Nanobody mutants against a Bacteroidota Cof-type HAD-IIB family hydrolase

The target is a Cof-type HAD-IIB family hydrolase from Bacteroidota, and the binder is a nanobody. Both are numbered sequentially along the chains shown here, not by an antibody scheme.

Target sequence: MIKAIFFDVDGTLLSFRTHRVPDSAVEALQRAREKGVKLFIASGRRKADIDQAHLPDVFDGYVTLNGSRCFLSDGTVVFERFIDREDIETLVAWQQTSQAFPCALVTQEKLHLNFTDENVALLGRQLNLEMPPADDLQEWIAVARSGVSQMLWFISPQQQAEVMAHFSHCRMVRWSPLFGDVIPESAGKDVGIARMVNYLGIRMEDTMAFGDGGNDIAMLHAVGTGVAMGNAAPEVRRAADFVTTPVDEDGIALAFEHFDLL

Starting nanobody, the first parent sequence: QVQLVESGGGLVQAGGSLRLSCAASGITSIINDMAWYRQDPGKQRALVARISRRDRPKYDDSVKGRFTISRDNAKNTVHLQMNSLKPEDTAVYYCNAFIAMERRHYWGQGTQVTVSS

Backbone model:
Amino acid sequence: MIKAIFFDVDGTLLSFRTHRVPDSAVEALQRAREKGVKLFIASGRRKADIDQAHLPDVFDGYVTLNGSRCFLSDGTVVFERFIDREDIETLVAWQQTSQAFPCALVTQEKLHLNFTDENVALLGRQLNLEMPPADDLQEWIAVARSGVSQMLWFISPQQQAEVMAHFSHCRMVRWSPLFGDVIPESAGKDVGIARMVNYLGIRMEDTMAFGDGGNDIAMLHAVGTGVAMGNAAPEVRRAADFVTTPVDEDGIALAFEHFDLL
Amino acid sequence: QVQLVESGGGLVQAGGSLRLSCAASGITSIINDMAWYRQDPGKQRALVARISRRDRPKYDDSVKGRFTISRDNAKNTVHLQMNSLKPEDTAVYYCNAFIAMERRHYWGQGTQVTVSS
């Protein structure tokens, strides 16, 4: 019996075309919640960026920052993983040299930049977001040392291998030529989900997840029932127990009907 | 055109075994679950066992521990190994495949399993 369901956002809950959750999915989520099913978001984004999607108010919790920060809708923090202190100190030392690069520290409240450049400004324009002003270097260092779970490093793809070789316990995931996301080496949506269900006393075999991207593959493997959206790439579909129709063709509702969640 | 063809049914003594097989042909889309259903006279078809694309089975409680479902995705086949058969397992067994992109279940013609006491 499925007791908890985890959803990626973009291309899973939200249409890439409409930027909305389809009405059929909203109705399906509400009906499953009425049956006592717990509903969760599992995303690479921080909560504030998830909130910009205007998702329906049906979610019981959030696996954010690729599983590095997990919390319930009432604000209870279930799990948080920080980038290792060793790597933070390596970064702090690096950013005090002539080889410094723009680096945003992701916190719950905002991004903290050490400095800005043309690539930071370009990212802001591409995302239609106002990038924060740079912190004073001492303040930036204090934030880094307070513990962070994700960073944005504005280095080129050509720089990536050389820079990352100096760090032992974190890794970079890139979706832009302007920067990469840096997370703990052992982070993942699957890890965050495992911590969430353990906290809630839910067995992993009683979970379901929906995804469409390559960063969802581990999540789809880990849950009791992995569902790939019809718009997912072949490798993501191969990782799933069930391939539903695309997000724009009622994929969530169809899967919910198939598994008797309505 | 999608077709499912069952084989392996027949008459067997109680305590015996049978292996049902089903091959799907004419497949142009992803097959999701493959399953075996049974139908008793005057009743609706009931799920016996289902298996996902990742070989994750689910069983009706009445057959758990006695029946084993398996599939071969390369051949689009599904099998039901039926052990420790009981007279109450007597039914017509149907192969099922679900194709979500077509929003459609496909069914075989059914194969009779008869378990004598």

The structures and the affinity outcomes below are all computed; no binding measurement stands behind any of them.

The first mutant carries Arg50 to Tyr and Ser52 to Val, both in CDR2. Together they are predicted to be severely damaging, so the parent sequence stays as it is. In the parent, Ser52 hydrogen-bonds to the target's Asp241 and rests against it, while Arg50 only grazes the target's His258. In the mutant neither new residue is placed dependably. Val has no polar side-chain group to replace the serine's hydrogen bond, which may be part of the reason, though the pair cannot be separated.

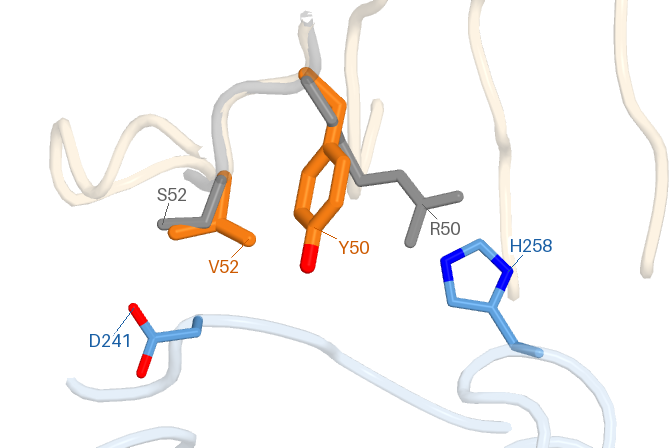
Close-up of Arg50 to Tyr and Ser52 to Val near target Asp241 and His258, with the old side chains in gray, the new ones in orange and the target's residues in blue, laid onto the parent's pose. Dashes in these pictures mark polar contacts in a single prediction; the discussion ignores those that don't recur across predictions.

The next mutant combines Asn32 to Phe and Asp33 to Asn in CDR1 with Arg53 to Tyr and Arg54 to Lys in CDR2. It is expected to reduce affinity sharply, and the parent is kept. Asn32 lies against the target's Phe242 and its side chain hydrogen-bonds to the backbone of Val243; Asp33 hydrogen-bonds to His258. Arg53 pairs backbone to backbone with Asp241 and also touches Val243. Arg54 forms a salt bridge with Asp241 and hydrogen-bonds to the backbone of Leu220 and Ala239. None of the four replacements keeps a reliable position. Phe32 cannot make the asparagine's side-chain hydrogen bond, a likely contributor, but the blame cannot be divided among four mutations.

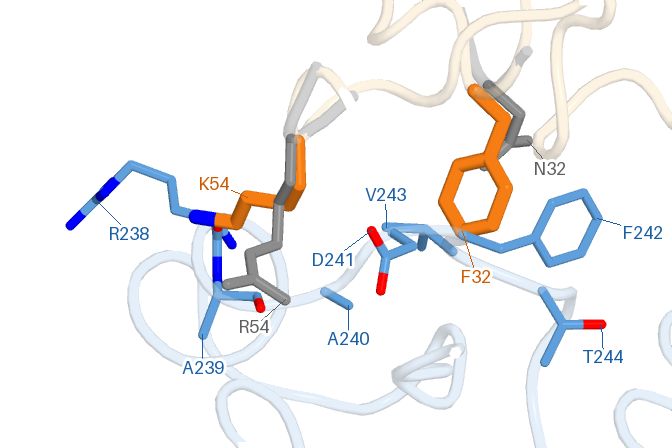
Close-up of Asn32 to Phe and Arg54 to Lys, laid onto the parent's pose, with target Arg238, Ala239, Ala240, Asp241, Phe242, Val243 and Thr244.

Arg53 to His is now made alone, in CDR2. It is expected to hurt badly, and the parent sequence does not change. Arg53 sits beside the target's Asp241 and Val243, and the model loses its hold on His53 there. Histidine is shorter and mostly uncharged at neutral pH, so the likely loss is a long, positive side chain next to an acidic residue.

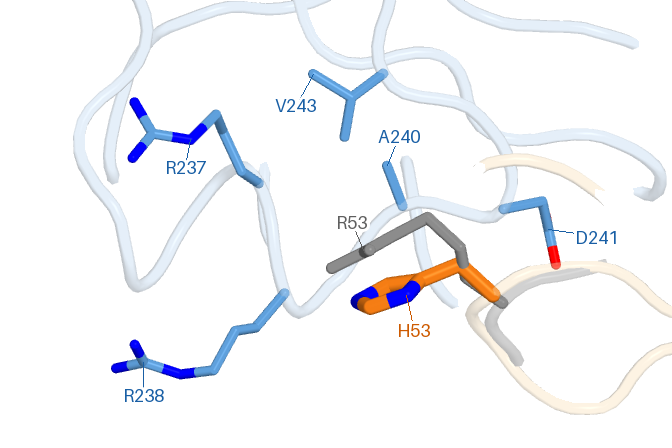
Close-up of Arg53 to His with target Arg237, Arg238, Ala240, Asp241 and Val243.

Asp33 to Trp, in CDR1, is another single mutation. It is predicted to be strongly damaging, and the parent carries on unchanged. Asp33 hydrogen-bonds to the target's His258, whereas Trp33 finds no trustworthy place. Tryptophan is much larger and has no negative charge to offer a histidine, which probably accounts for at least some of the drop.

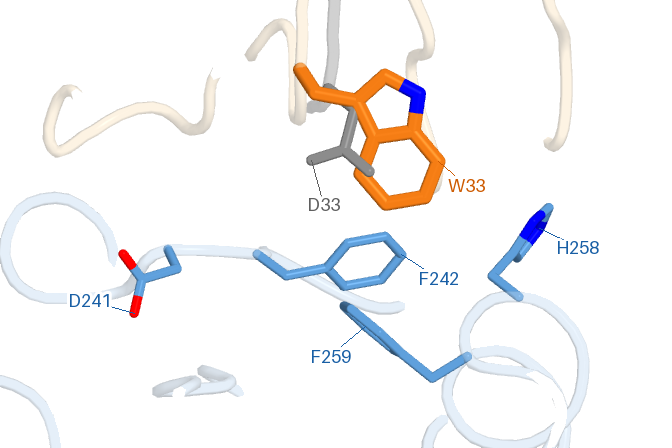
Close-up of Asp33 to Trp with target Asp241, Phe242, His258 and Phe259.

Asp33 to Ser comes next, paired with Arg103 to Lys in CDR3. The pair is expected to reduce affinity by a wide margin, leaving the parent in place. Ser33 replaces the partner of the target's His258 with a small neutral group. Arg103 hydrogen-bonds to the backbone of Glu249, forms a salt bridge with Asp250 and lies against Leu254; Lys103 keeps the positive charge, yet neither new residue is confidently positioned. The shared loss of charge at position 33 in this mutant and the tryptophan one may matter, but the lysine's share is unknown.

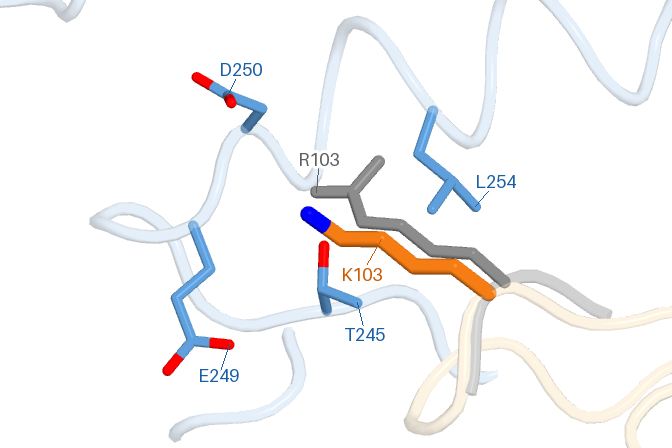
Close-up of Arg103 to Lys with target Thr245, Glu249, Asp250 and Leu254.

Arg50 to Gln in CDR2 and Ala100 to Pro in CDR3 are tested together. The outcome is again a large predicted loss, and neither mutation is carried forward. Arg50's light touch on the target's His258 disappears with Gln50. Ala100 brushes a run of target residues from Phe242 to Thr245 as well as Leu254, and Pro100 keeps only slight touches on Val243, Thr245 and Leu254. These changes are too small to explain so large a drop.

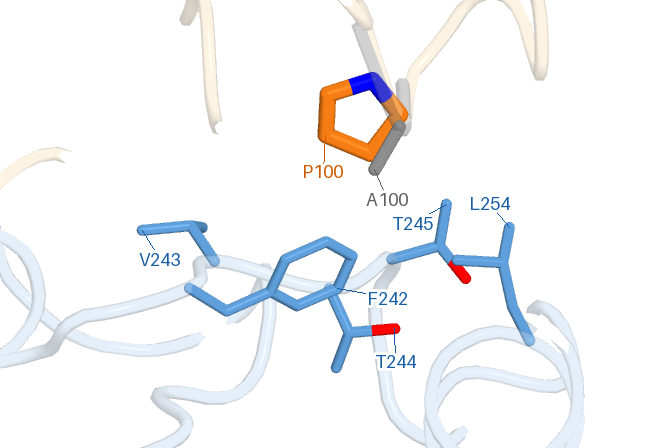
Close-up of Ala100 to Pro with target Phe242, Val243, Thr244, Thr245 and Leu254.

Asn32 to Ile, in CDR1, is made alone. This mutant is expected to bind far less well, so asparagine remains in the parent. Asn32 touches the target's Phe242 and hydrogen-bonds to the backbone of Val243, and Ile32 is not reliably placed against either. Isoleucine could still offer a greasy surface to Phe242, but it has no side-chain group for the hydrogen bond, which is the probable weakness.

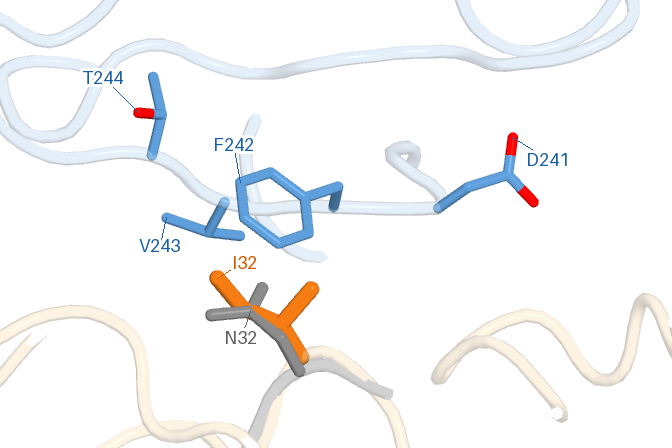
Close-up of Asn32 to Ile, laid onto the parent's pose, with target Asp241, Phe242, Val243 and Thr244.

Four arginines change at once in the next mutant: Arg50 to Phe, Arg53 to Ile and Arg54 to Tyr in CDR2, and Arg103 to Tyr in CDR3. The set is predicted to be severely damaging, and the parent stands. Arg53 and Arg54 both meet the target's Asp241, and Arg103 pairs with Asp250; Arg50 has only its faint touch on His258. No replacement settles convincingly. Removing four positive charges from a site with acidic residues is a plausible cause, although no single mutation can be held responsible.

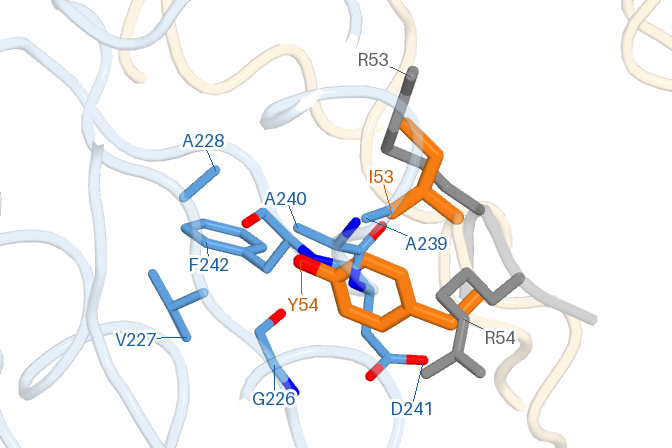
Close-up of Arg53 to Ile and Arg54 to Tyr, laid onto the parent's pose, with target Gly226, Val227, Ala228, Ala239, Ala240, Asp241 and Phe242.

Another mutant joins Asn32 to Leu, Arg54 to Gln, Phe98 to Pro and Arg103 to Asp, spanning all three CDRs. It is expected to hurt greatly, and the parent sequence is retained. Phe98, in CDR3, rests against the target's Phe242, Leu254 and His258, and Pro98 gives up that aromatic ring. Asp103 would set a negative charge near the target's Glu249 and Asp250, where repulsion seems likely. All four positions lose their dependable placement, so their effects stay tangled.

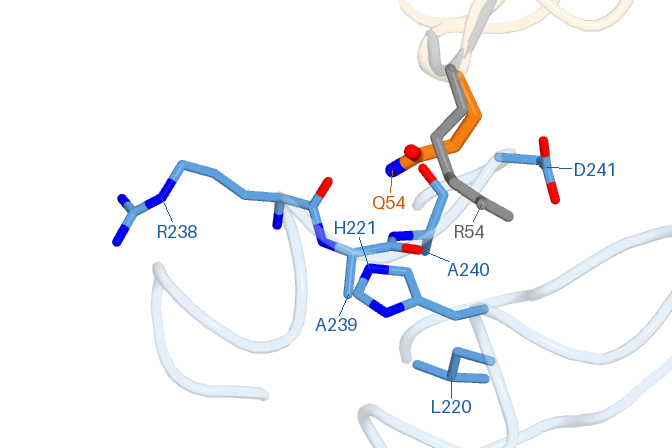
Close-up of Arg54 to Gln, laid onto the parent's pose, with target Leu220, His221, Arg238, Ala239, Ala240 and Asp241.

Arg56 to Lys, in CDR2, is a single mutation that keeps the charge. It is predicted to be advantageous, and Lys56 enters the new parent sequence. Arg56 hydrogen-bonds to the backbone of the target's Gly224 and lies against Asp241. Lys56 does both and adds a salt bridge with Asp241, which may outweigh the loss of Ser52's contacts with that same aspartate.

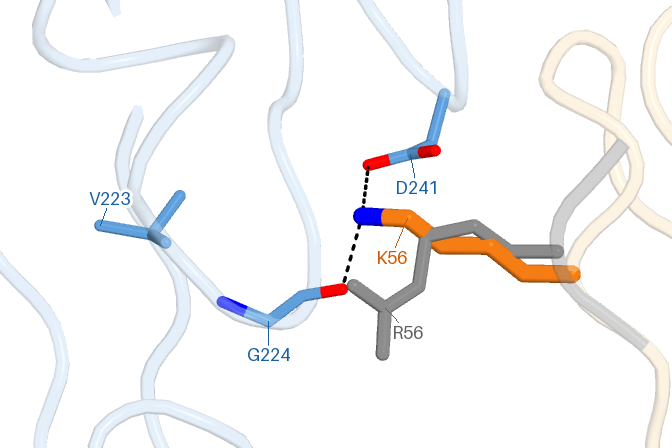
Close-up of Arg56 to Lys with target Val223, Gly224 and Asp241.

On this parent, Thr28 to Asp in CDR1 is combined with Arg54 to Ile in CDR2. The pair is expected to reduce affinity sharply, and the Lys56 parent is kept. Position 28 has no steady contact with the target before or after. Arg54 forms a salt bridge with Asp241 and touches His221 and Ala240; Ile54 still lies against Ala240 and Asp241 but cannot form the salt bridge. That lost charge pairing is a reasonable suspect, with the part played by Asp28 unresolved.

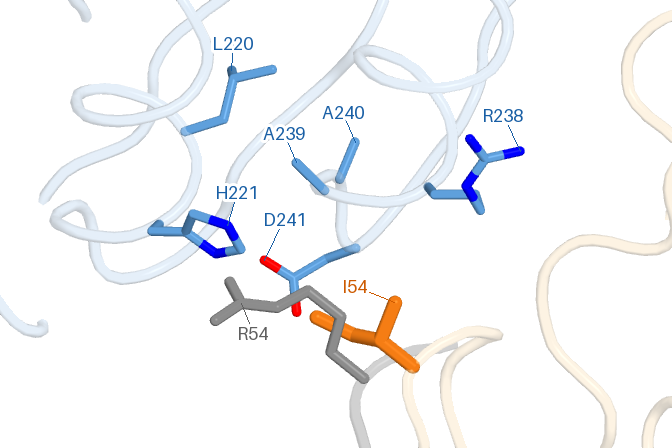
Close-up of Arg54 to Ile with target Leu220, His221, Arg238, Ala239, Ala240 and Asp241.

The same two mutations, Thr28 to Asp and Arg54 to Ile, return with Lys56 to Arg in CDR2 and Met101 to Gln in CDR3. This combination is expected to enhance affinity, and all four mutations pass into the new parent. Ile54 now lies against the target's Ala239, Ala240 and Asp241. Arg56 forms a salt bridge with Asp241 and hydrogen-bonds to the backbone of His221 and Val223, while Ser52 and the backbone of Arg53 regain their hydrogen bonds to Asp241. Gln101 keeps only a light touch on Thr245, where Met101 had also covered Pro246. The restored polar contacts may compensate for the charge lost at position 54, but Arg56 and Gln101 arrive together and cannot be ranked.

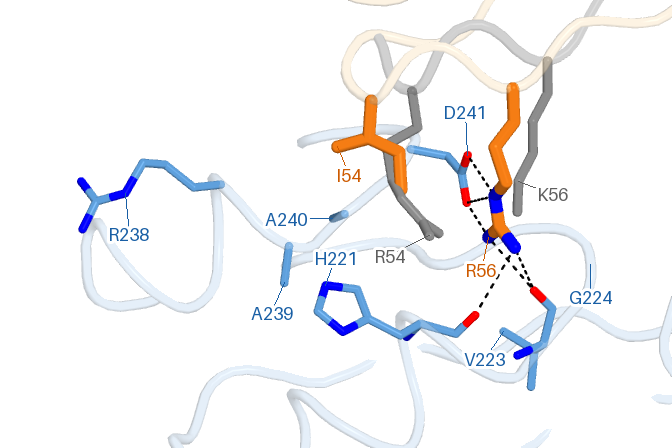
Close-up of Arg54 to Ile and Lys56 to Arg with target His221, Val223, Gly224, Arg238, Ala239, Ala240 and Asp241.

Ile30 to Glu in CDR1 and Ile99 to Val in CDR3 follow as a pair. They are predicted to be advantageous, and both join the parent sequence. Ile30 only skims the target's Arg237 and Val243, and Glu30 makes no steady contact; position 99 has none either way. Elsewhere, Arg53 comes to rest against Ala240, and Arg56 gains a hydrogen bond to the backbone of Leu220. A negative charge in the neighborhood of Arg237 could be favorable, but the direct contacts do not establish it.

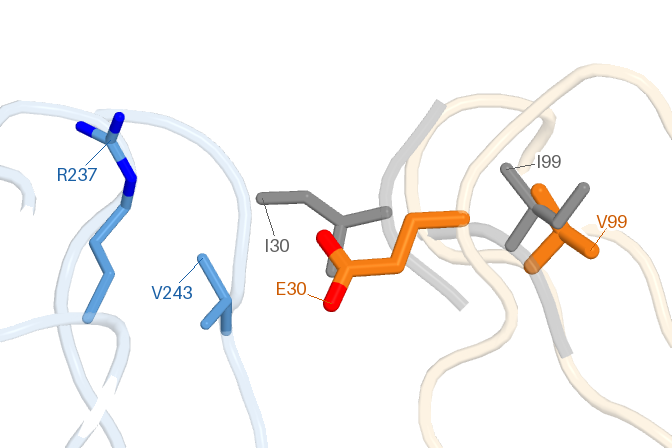
Close-up of Ile30 to Glu and Ile99 to Val with target Arg237 and Val243.

Ile54 to Tyr, in CDR2, is made alone on this parent. It is expected to hurt badly, so isoleucine stays. Ile54 lies against the target's Ala239, Ala240 and Asp241, and Tyr54 cannot be placed there with any assurance. The larger aromatic side chain is probably a poor substitute for a compact aliphatic one beside two small alanines.

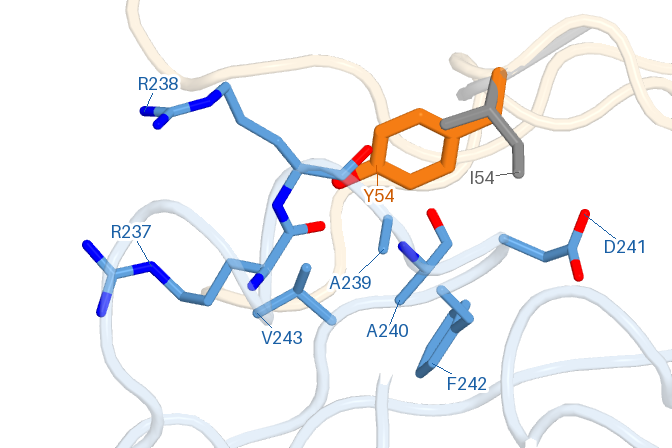
Close-up of Ile54 to Tyr, laid onto the parent's pose, with target Arg237, Arg238, Ala239, Ala240, Asp241, Phe242 and Val243.

Ile54 to Val is paired with Arg103 to Leu in CDR3. The mutant is predicted to be strongly damaging, and the parent is not replaced. Val54 touches only the target's Asp241, losing both alanines, and Arg53 loses Ala240 too. Leu103 grazes Thr245 and Leu254 but has no side-chain group to hydrogen-bond to the backbone of Glu249, as Arg103 does. That missing bond and the smaller side chain at 54 may both count; their shares are unknown.

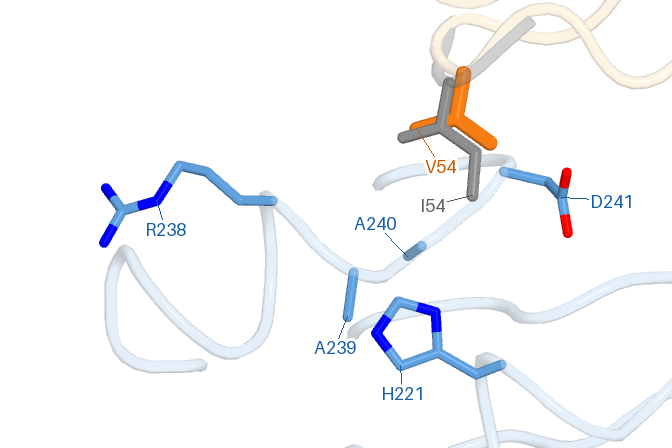
Close-up of Ile54 to Val with target His221, Arg238, Ala239, Ala240 and Asp241.

The best sequence overall is the parent left standing here. It differs from the start by Thr28 to Asp, Ile30 to Glu, Arg54 to Ile, Ile99 to Val and Met101 to Gln, has its original Arg56 again, and is predicted to bind far better than the start.

Final sequence: QVQLVESGGGLVQAGGSLRLSCAASGIDSEINDMAWYRQDPGKQRALVARISRIDRPKYDDSVKGRFTISRDNAKNTVHLQMNSLKPEDTAVYYCNAFVAQERRHYWGQGTQVTVSS

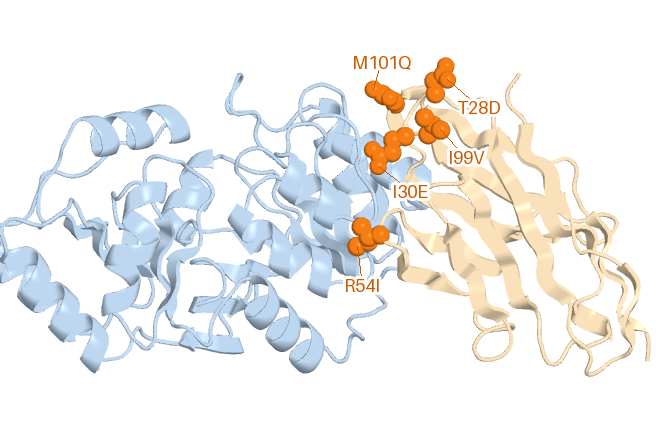
The whole final complex, with the target in pale blue, the binder in pale orange and the side chains that differ from the start as orange spheres.

For this target, the predictions favor a binder that gathers around Asp241 and its neighbors. At binder position 32 they favor asparagine, which reaches the backbone of Val243; isoleucine alone is heavily penalized, and phenylalanine and leucine fail in company. Position 33 favors a negative aspartate facing His258: tryptophan fails alone, asparagine and serine within combinations. Position 52 appears to want a small polar serine for Asp241, though valine was tried only beside another mutation. Position 53 favors arginine, since histidine alone is strongly unfavorable.

Position 54 depends on its surroundings. Arginine serves in the early parents, while isoleucine suits the later one, where Arg56 supplies a salt bridge to Asp241. In that later setting tyrosine is clearly disfavored, and valine looks too small, with some doubt because Arg103 changed as well. Position 56 calls for a long, positive side chain: lysine improves the starting sequence, and arginine works alongside Ile54.

In CDR3, an aromatic Phe98 against Phe242 and His258 and an arginine at 103 near Glu249 and Leu254 look worth keeping. Lysine, tyrosine, aspartate and leucine at 103 all accompany large predicted losses, though never alone. Lys58 and Lys64, near the target's Glu205, also contribute to the final modelled interface but were never varied. Overall, the predictions advise against giving up polar groups that meet Asp241, Val243 or His258, and against stripping positive charge from this acidic patch without a replacement nearby.